The starting design is a nanobody that sits against an acidic, largely helical face of its target, a DUF1292 domain-containing protein.

Starting design: QVQLQESGGGLVQAGGSLRLSCAASGRNFSRYGVGWYRQAPGKERELVATIGAYRRTKYADSVRGRFTIARDNAKNTVYLQMNSLNPEDTAVYYCNARRRDTDTLELEDYWGQGTQVTVSS

Target: MSVSIKEAAMRRDEEGSYVGKTVFELEGHKAGYEINFFSKKGKDWDYSLSFADEPGSEELFLELDARLEEDDELFDLLLDAALDAEQA

This is the structural model for those sequences.
Amino acid sequence: MSVSIKEAAMRRDEEGSYVGKTVFELEGHKAGYEINFFSKKGKDWDYSLSFADEPGSEELFLELDARLEEDDELFDLLLDAALDAEQA
Amino acid sequence: QVQLQESGGGLVQAGGSLRLSCAASGRNFSRYGVGWYRQAPGKERELVATIGAYRRTKYADSVRGRFTIARDNAKNTVYLQMNSLNPEDTAVYYCNARRRDTDTLELEDYWGQGTQVTVSS
């Protein structure tokens, strides 16, 4: 797995929910991606995927989106990065 | 370093239940995705169930609805509850812990020794 993490952030909103993101690139993908994370209590996580800047291949995007549902190694890596960025 | 020890295997009648435990030593086990795999004689090792660090679960089709994976991070333990067992579930069951480091991107990949499950007809 060749992933390059470019940016990560996590904050607590006014209700105490987690709102975060990880911006990343994948080997073989020309476009960069942003995954956004949400969790009310930090236990169950929702996410959404978007292009980070310029749109790329829709086919690769849909494949990555499907991969994120199944590949916990990738998902956990991206969420770890966001959570680790929450306050030092 | 993470070391994994499976337990809870044994002999059980068809239709019965067993609960396997995978106990971990080492720090940061809560950051690892954990999987149960099994290998029957003469067959390739196959995935049974996984639970990610953030508790997403996946199951092989052959066990969906009968097996449940869960984790207790306070005890550094992952469980596989196996219900409605049949003889085809007979295998050595292995625990695997896996994590890709956020800084180095190196794969940490650890396996237990395995625990035998035998389901008699």

Every structure here is a prediction, and every effect on binding is computed from those structures rather than measured. Residues are numbered sequentially along each chain, without an antibody scheme.

In the binder's CDR2, Y54 lies among target W45, D76, L79, D80 and L83, while R56 and K58 form salt bridges with target D72. From CDR1, R31 pairs with target D80 and D84. In CDR3, R99 and R100 pair with target D80 and E73 respectively, and T102 and L105 rest on target L77. Each trial edits the working design, meaning the best one so far.

Problem: What happens when Y54V and L105Y are made together? Binder Y54 hydrogen-bonds to target D80 and covers the surrounding patch, while L105 leans on target L77.

Solution: The variant is predicted to bind far more weakly, with no reliable placement on the target. Valine has neither tyrosine's reach nor its hydroxyl, a plausible cause, but the extra bulk at 105 could also contribute.

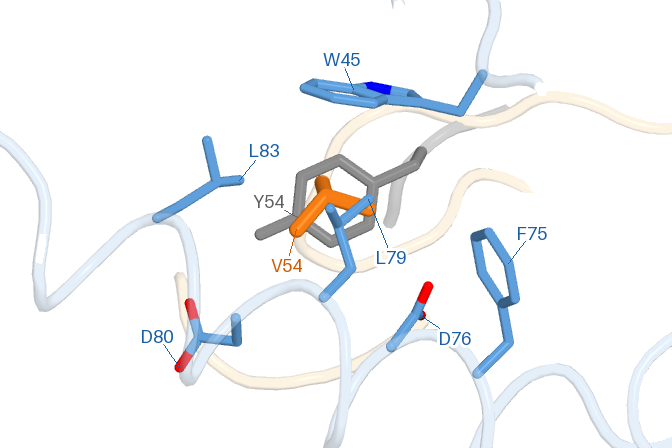
Y54V near target W45, D76, L79, D80 and L83, with the old side chain gray, the new one orange and target residues blue. Only one of the repeated predictions is pictured each time, with dashes for its possible hydrogen bonds; the description keeps to bonds found in a majority of the models.

Problem: Binder D101, in CDR3, only grazes target L77. What does lengthening it with D101E do?

Solution: Predicted binding is tighter, and D101E enters the working design. E101 still just grazes L77, so its own contacts do not explain the gain. Elsewhere, binder R56 and R98 settle against target D72 and E73 respectively, although binder R100 nears the like-charged target R67 and some contacts with target M1, W45 and D80 go. The benefit may come from a resettling of the loops.

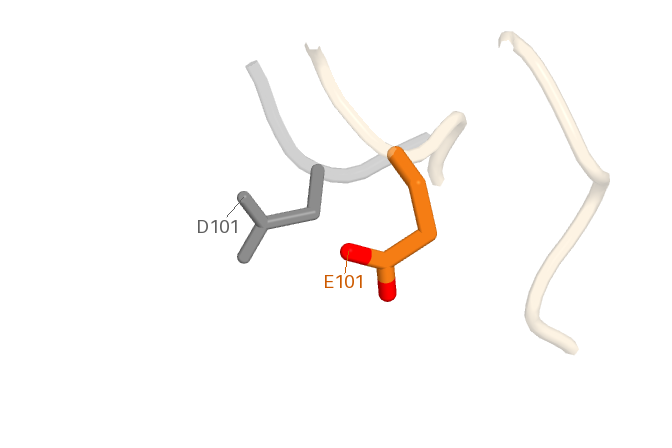
D101E, with the old binder laid onto the new pose.

Problem: Binder T102 now only brushes target V3 and L77. How does the more hydrophobic T102L fare?

Solution: It is predicted to bind about equally well, so threonine stays. Leucine does lie against target I5 and L77, but that added nonpolar contact brings no evident advantage.

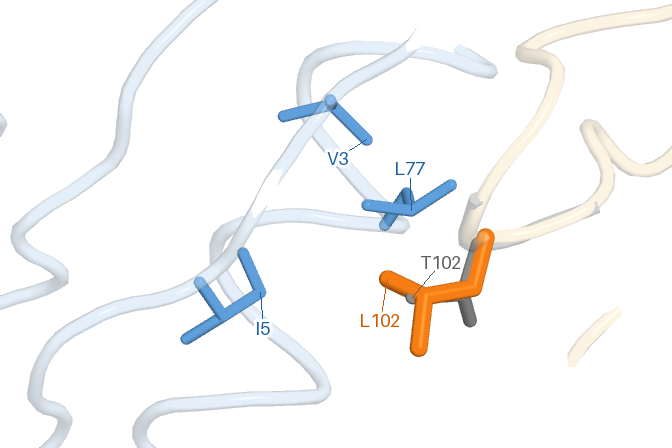
T102L beside target V3, I5 and L77.

Problem: Binder G33, in CDR1, makes faint contact with target E73. What follows from giving it a side chain with G33N?

Solution: Much weaker binding is predicted. N33 presses against E73 and binder R31 regains its salt bridge to target D80, but binder R56 and K58 lose packing on target D72 and E70. The added side chain may disturb how CDR2 sits.

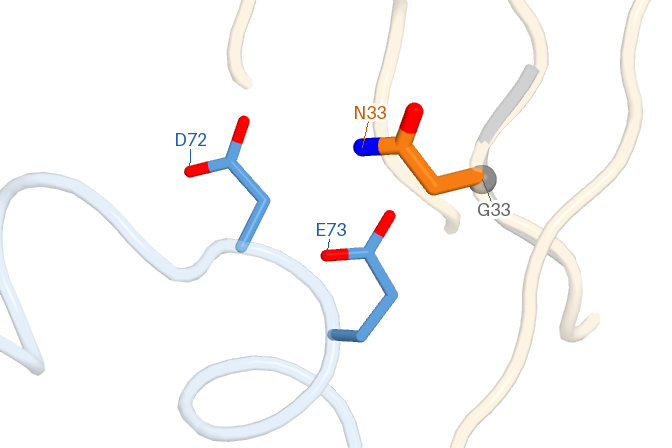
G33N with target D72 and E73.

Problem: What is the effect of A53L with R98Y? Binder A53 nestles against target D76 and hydrogen-bonds to it through the backbone, while binder R98 forms a salt bridge with target E73.

Solution: This variant is predicted to bind far more weakly, and its position becomes uncertain. Leucine may crowd D76, and tyrosine gives up a complementary charge, but the trial cannot separate the two.

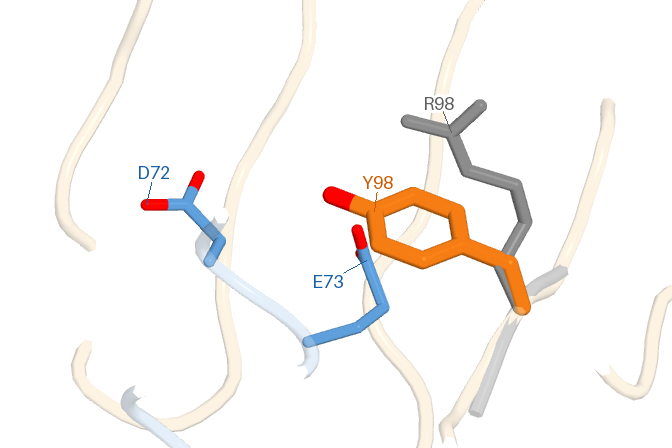
R98Y near target D72 and E73, with the variant laid onto the earlier design's pose.

Problem: Binder R56 hydrogen-bonds to the backbone of target L68, lies along E69, D72 and F75, and pairs with D72's charge. Binder G33 skims target E73. What comes of G33A plus R56S?

Solution: Modelled binding is much weaker, and the binder shifts. S56 hydrogen-bonds to D72, and A33 brushes target D76. Binder R55 takes over several of R56's contacts, but binder A53, K58 and R98 each lose an interaction. The neighbouring arginine apparently cannot compensate, though either edit could drive the shift.

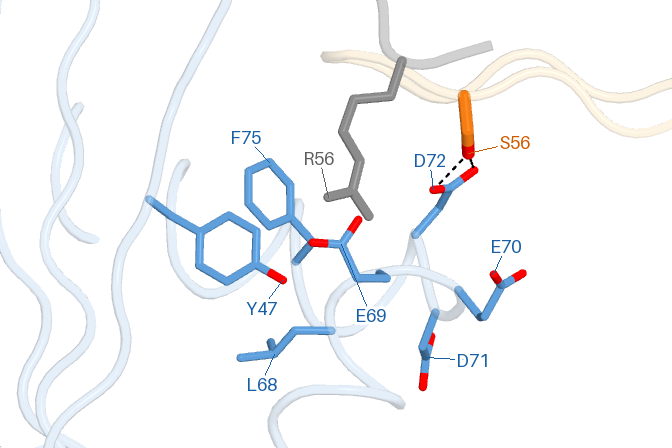
R56S among target L68, E69, D72 and F75.

Problem: In CDR3, L105 now rests on target M1, V3 and L74, and L107 on target E73. How do L105V and L107M change things?

Solution: Together they give a design predicted to bind more tightly, and both are carried forward. V105 keeps only M1, and M107 stays on E73. Binder R100 gains a hydrogen bond to the backbone of target M1 and packing against L77, and binder T102 reaches target I5, while R56 loses its packing on target D72. CDR3 may fit better as a whole, though neither edit can be credited alone.

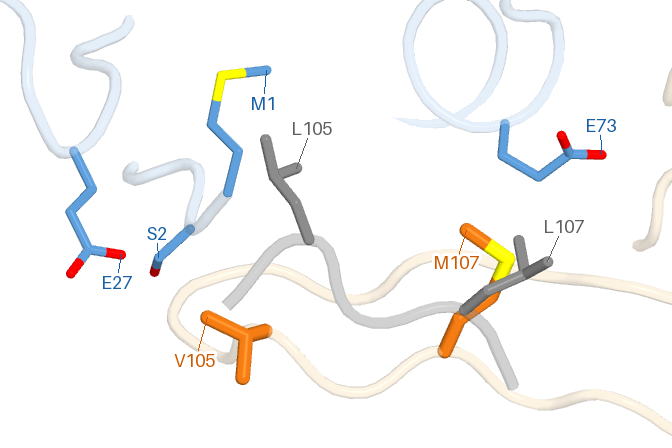
L105V and L107M with target M1, S2, E27 and E73, the old binder laid onto the new pose.

Problem: Binder A53 still sits against target D76, with a backbone hydrogen bond to it. What does A53F do by itself?

Solution: Predicted binding weakens sharply, and no dependable complex emerges. Where the backbone comes this close to the target, there is probably no room for a phenyl ring.

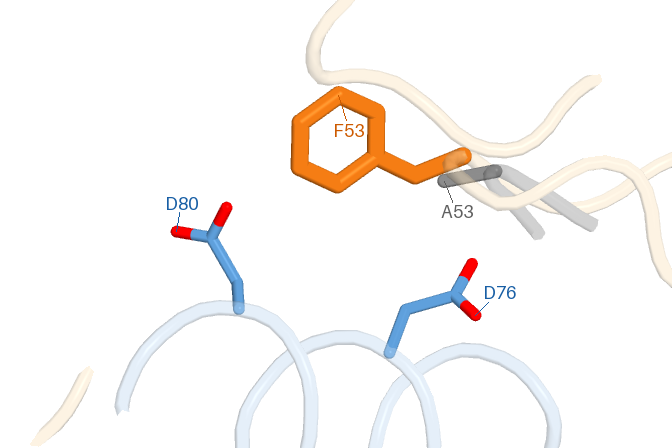
A53F next to target D76 and D80.

Problem: What about R56P with R99V? Binder R56 engages target L68, E69, D72 and F75, whereas R99 now scarcely reaches target E73 and D80.

Solution: The result is predicted to bind far more weakly, without a well-defined pose. Both edits remove positive charge facing an acidic surface, and proline may also distort CDR2.

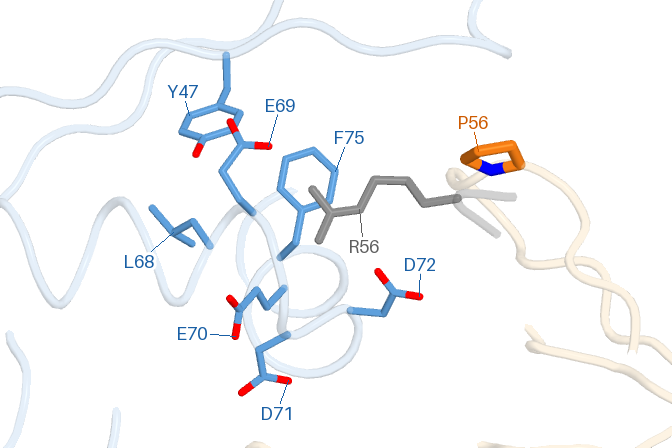
R56P alongside target L68, E69, D72 and F75.

Problem: Binder T50 lightly contacts target D72, and V105 rests on target M1. Where does T50I lead when combined with the reversion V105L?

Solution: It leads to much weaker predicted binding and no trustworthy placement. Earlier designs bound in the models with L105, which casts suspicion on a bulkier, nonpolar residue at 50 near D72, but that edit is not tested alone.

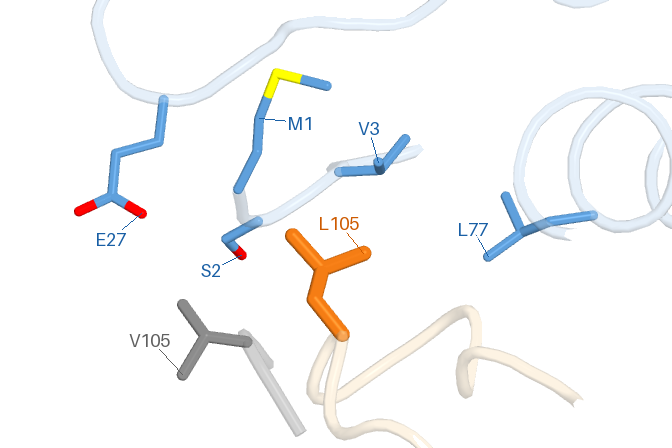
V105L near target M1, S2, V3, E27 and L77, with the variant laid onto the earlier design's pose.

Problem: Binder R98 lies against target E73, now without a salt bridge. What happens when R98G removes its side chain?

Solution: The nanobody is predicted to bind far more weakly. G98 hardly reaches E73, although binder R56 regains packing on target D72. Lost contact, lost positive charge and a floppier CDR3 could all play a part.

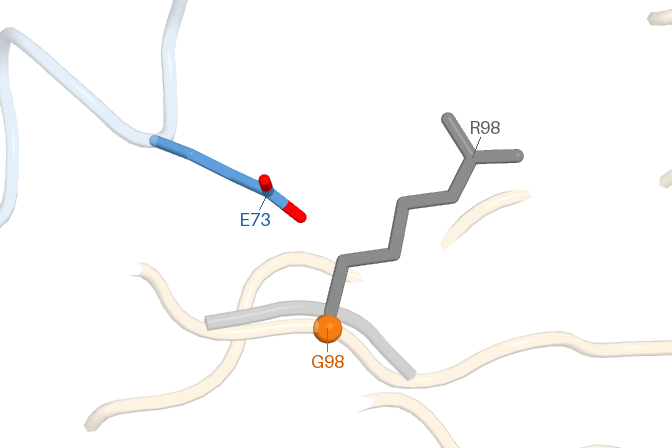
R98G with target E73.

Problem: How does R56V fare alongside T102F? Binder R56 holds the target patch of L68, E69, D72 and F75, and T102 sits on target I5 and L77.

Solution: Computed binding is far weaker, with the pose too uncertain for contacts to be read. Valine cannot supply arginine's salt bridge or side-chain hydrogen bond. Position 102 tolerated leucine earlier, but whether it takes a ring remains open.

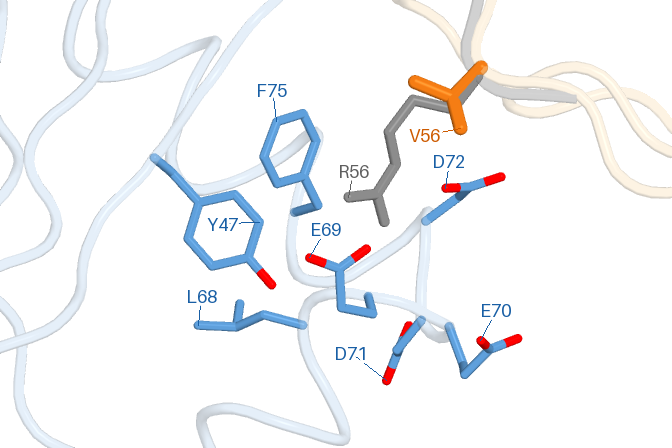
R56V near target L68, E69, D72 and F75, with the variant laid onto the earlier design's pose.

Problem: Binder Y54 lies across target D76, L79, D80 and L83 and hydrogen-bonds to D80. What does the larger aromatic of Y54W bring?

Solution: The edit makes predicted binding much weaker. Tryptophan still hydrogen-bonds to D80 and contacts D76, L79 and L83, losing only the packing against D80. So small a change does not fully explain the drop, though the site may be particular about ring shape.

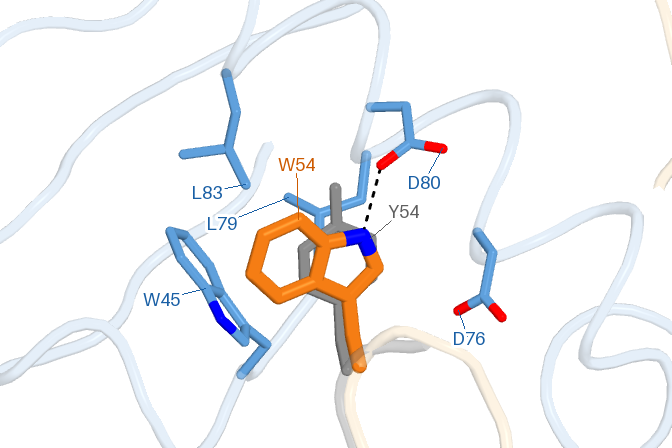
Y54W among target W45, D76, L79, D80 and L83.

Problem: Binder D103 makes a backbone-to-backbone hydrogen bond with target V3 and also hydrogen-bonds to target S4. What is the outcome of D103T?

Solution: The variant is predicted to bind more weakly. T103 keeps no consistent contact, and binder T104 loses its backbone hydrogen bond to target S2. Aspartate probably helps align this stretch of CDR3 with the target's first strand.

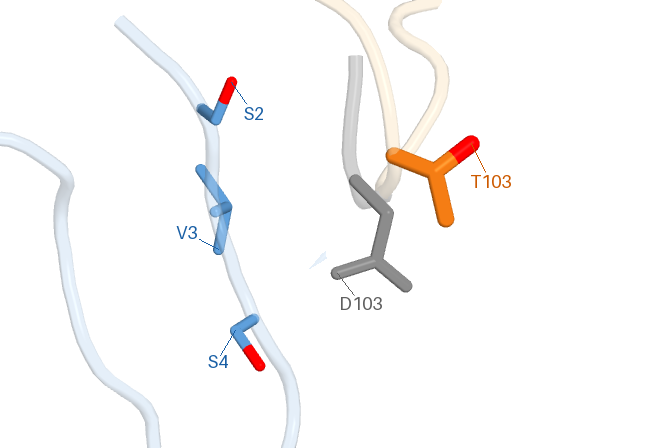
D103T beside target S2, V3 and S4.

Problem: Binder A53 meets target D76, and Y54 hydrogen-bonds to target D80 while covering L79 and L83. What do A53N and Y54F do together?

Solution: Far weaker binding is predicted. Yet F54 preserves the ring's packing, and N53 keeps the D76 contacts while forming its own hydrogen bond to D80. Binder R56 gains packing on target D72, and binder R100 loses it on target L74. Asparagine may be a poor substitute for the missing hydroxyl, or too large here; the contacts do not settle it.

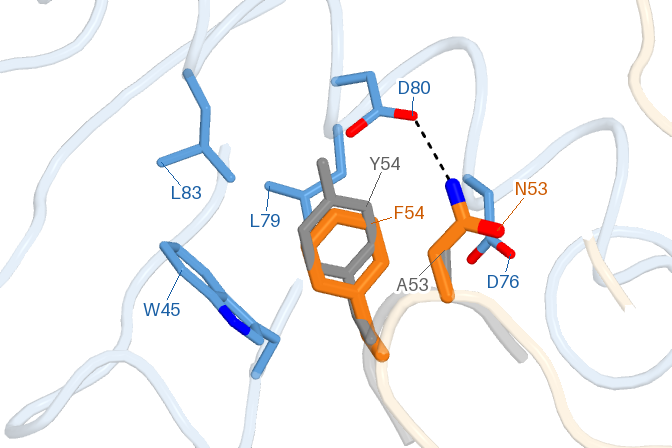
Y54F and A53N with target W45, D76, L79, D80 and L83.

Problem: Binder K58 hydrogen-bonds to the backbone of target E69, leans on E70 and forms a salt bridge with D72, while binder G33 skims target E73. What results from G33P with K58D?

Solution: This design is predicted to bind much more weakly and finds no clear position. Aspartate at 58 would likely be repelled by the acidic patch, and proline at 33 could crowd the interface or strain the loop.

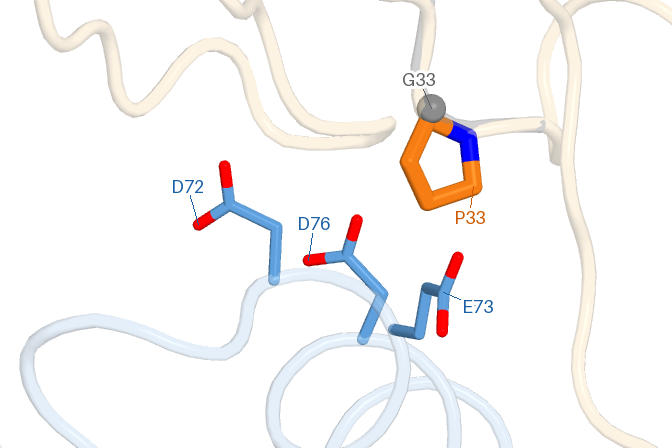
G33P near target D72, E73 and D76.

Problem: Binder R56 contacts target L68, E69 and F75 and pairs with D72. How does R56Q, polar but neutral, perform alone?

Solution: Predicted binding falls steeply, leaving no reliable pose. This isolates position 56 and suggests that arginine's charge and reach both matter, in keeping with the variants carrying serine, proline or valine there.

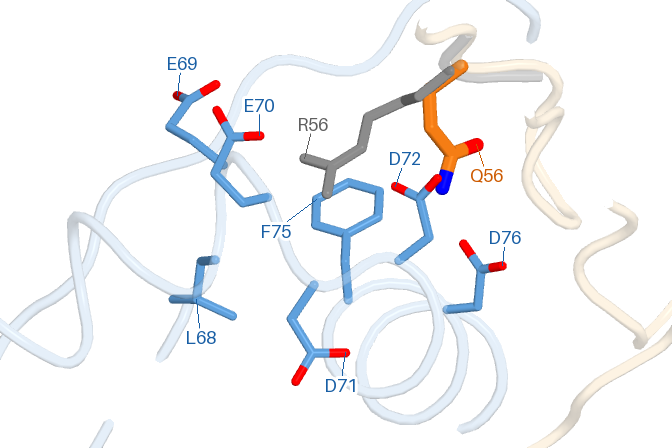
R56Q near target L68, E69, D72 and F75, with the variant laid onto the earlier design's pose.

The best design overall carries D101E, L105V and L107M. It is predicted to bind far more tightly than the start, and its interface is modelled with confidence.

Final design: QVQLQESGGGLVQAGGSLRLSCAASGRNFSRYGVGWYRQAPGKERELVATIGAYRRTKYADSVRGRFTIARDNAKNTVYLQMNSLNPEDTAVYYCNARRRETDTVEMEDYWGQGTQVTVSS

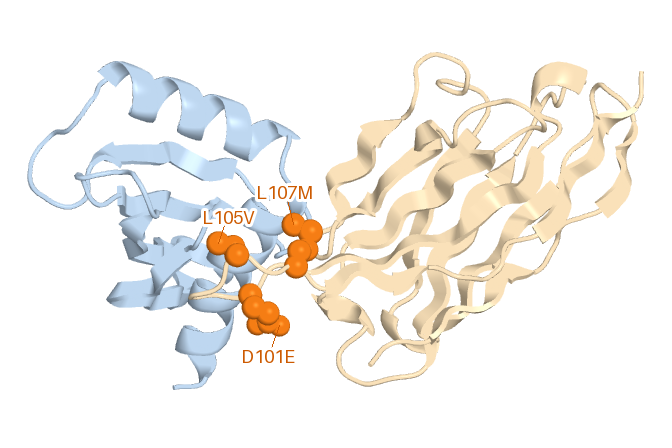
The whole final complex, with the target pale blue, the binder pale orange and the side chains that differ from the start as orange spheres.

Against this target, the predictions favor long, positively charged side chains facing the acidic helices: binder R56 and K58 around target D72, and binder R98 and R100 around target E73. Single edits support this at 56 and 98, while the case for 58 and 100 rests mainly on contacts. They also favor tyrosine at binder 54, with its ring on target L79 and L83 and its hydrogen bond to D80, and very small residues at binder 33 and 53.

In CDR3, the predictions favor aspartate at 103 beside the target's first strand, glutamate at 101, and valine at 105 paired with methionine at 107, while 102 accepted threonine or leucine when compared. The predicted gains come from conservative edits in this loop. What the models advise against is removing positive charge from the interface, adding bulk at 33 or 53, and replacing the tyrosine at 54.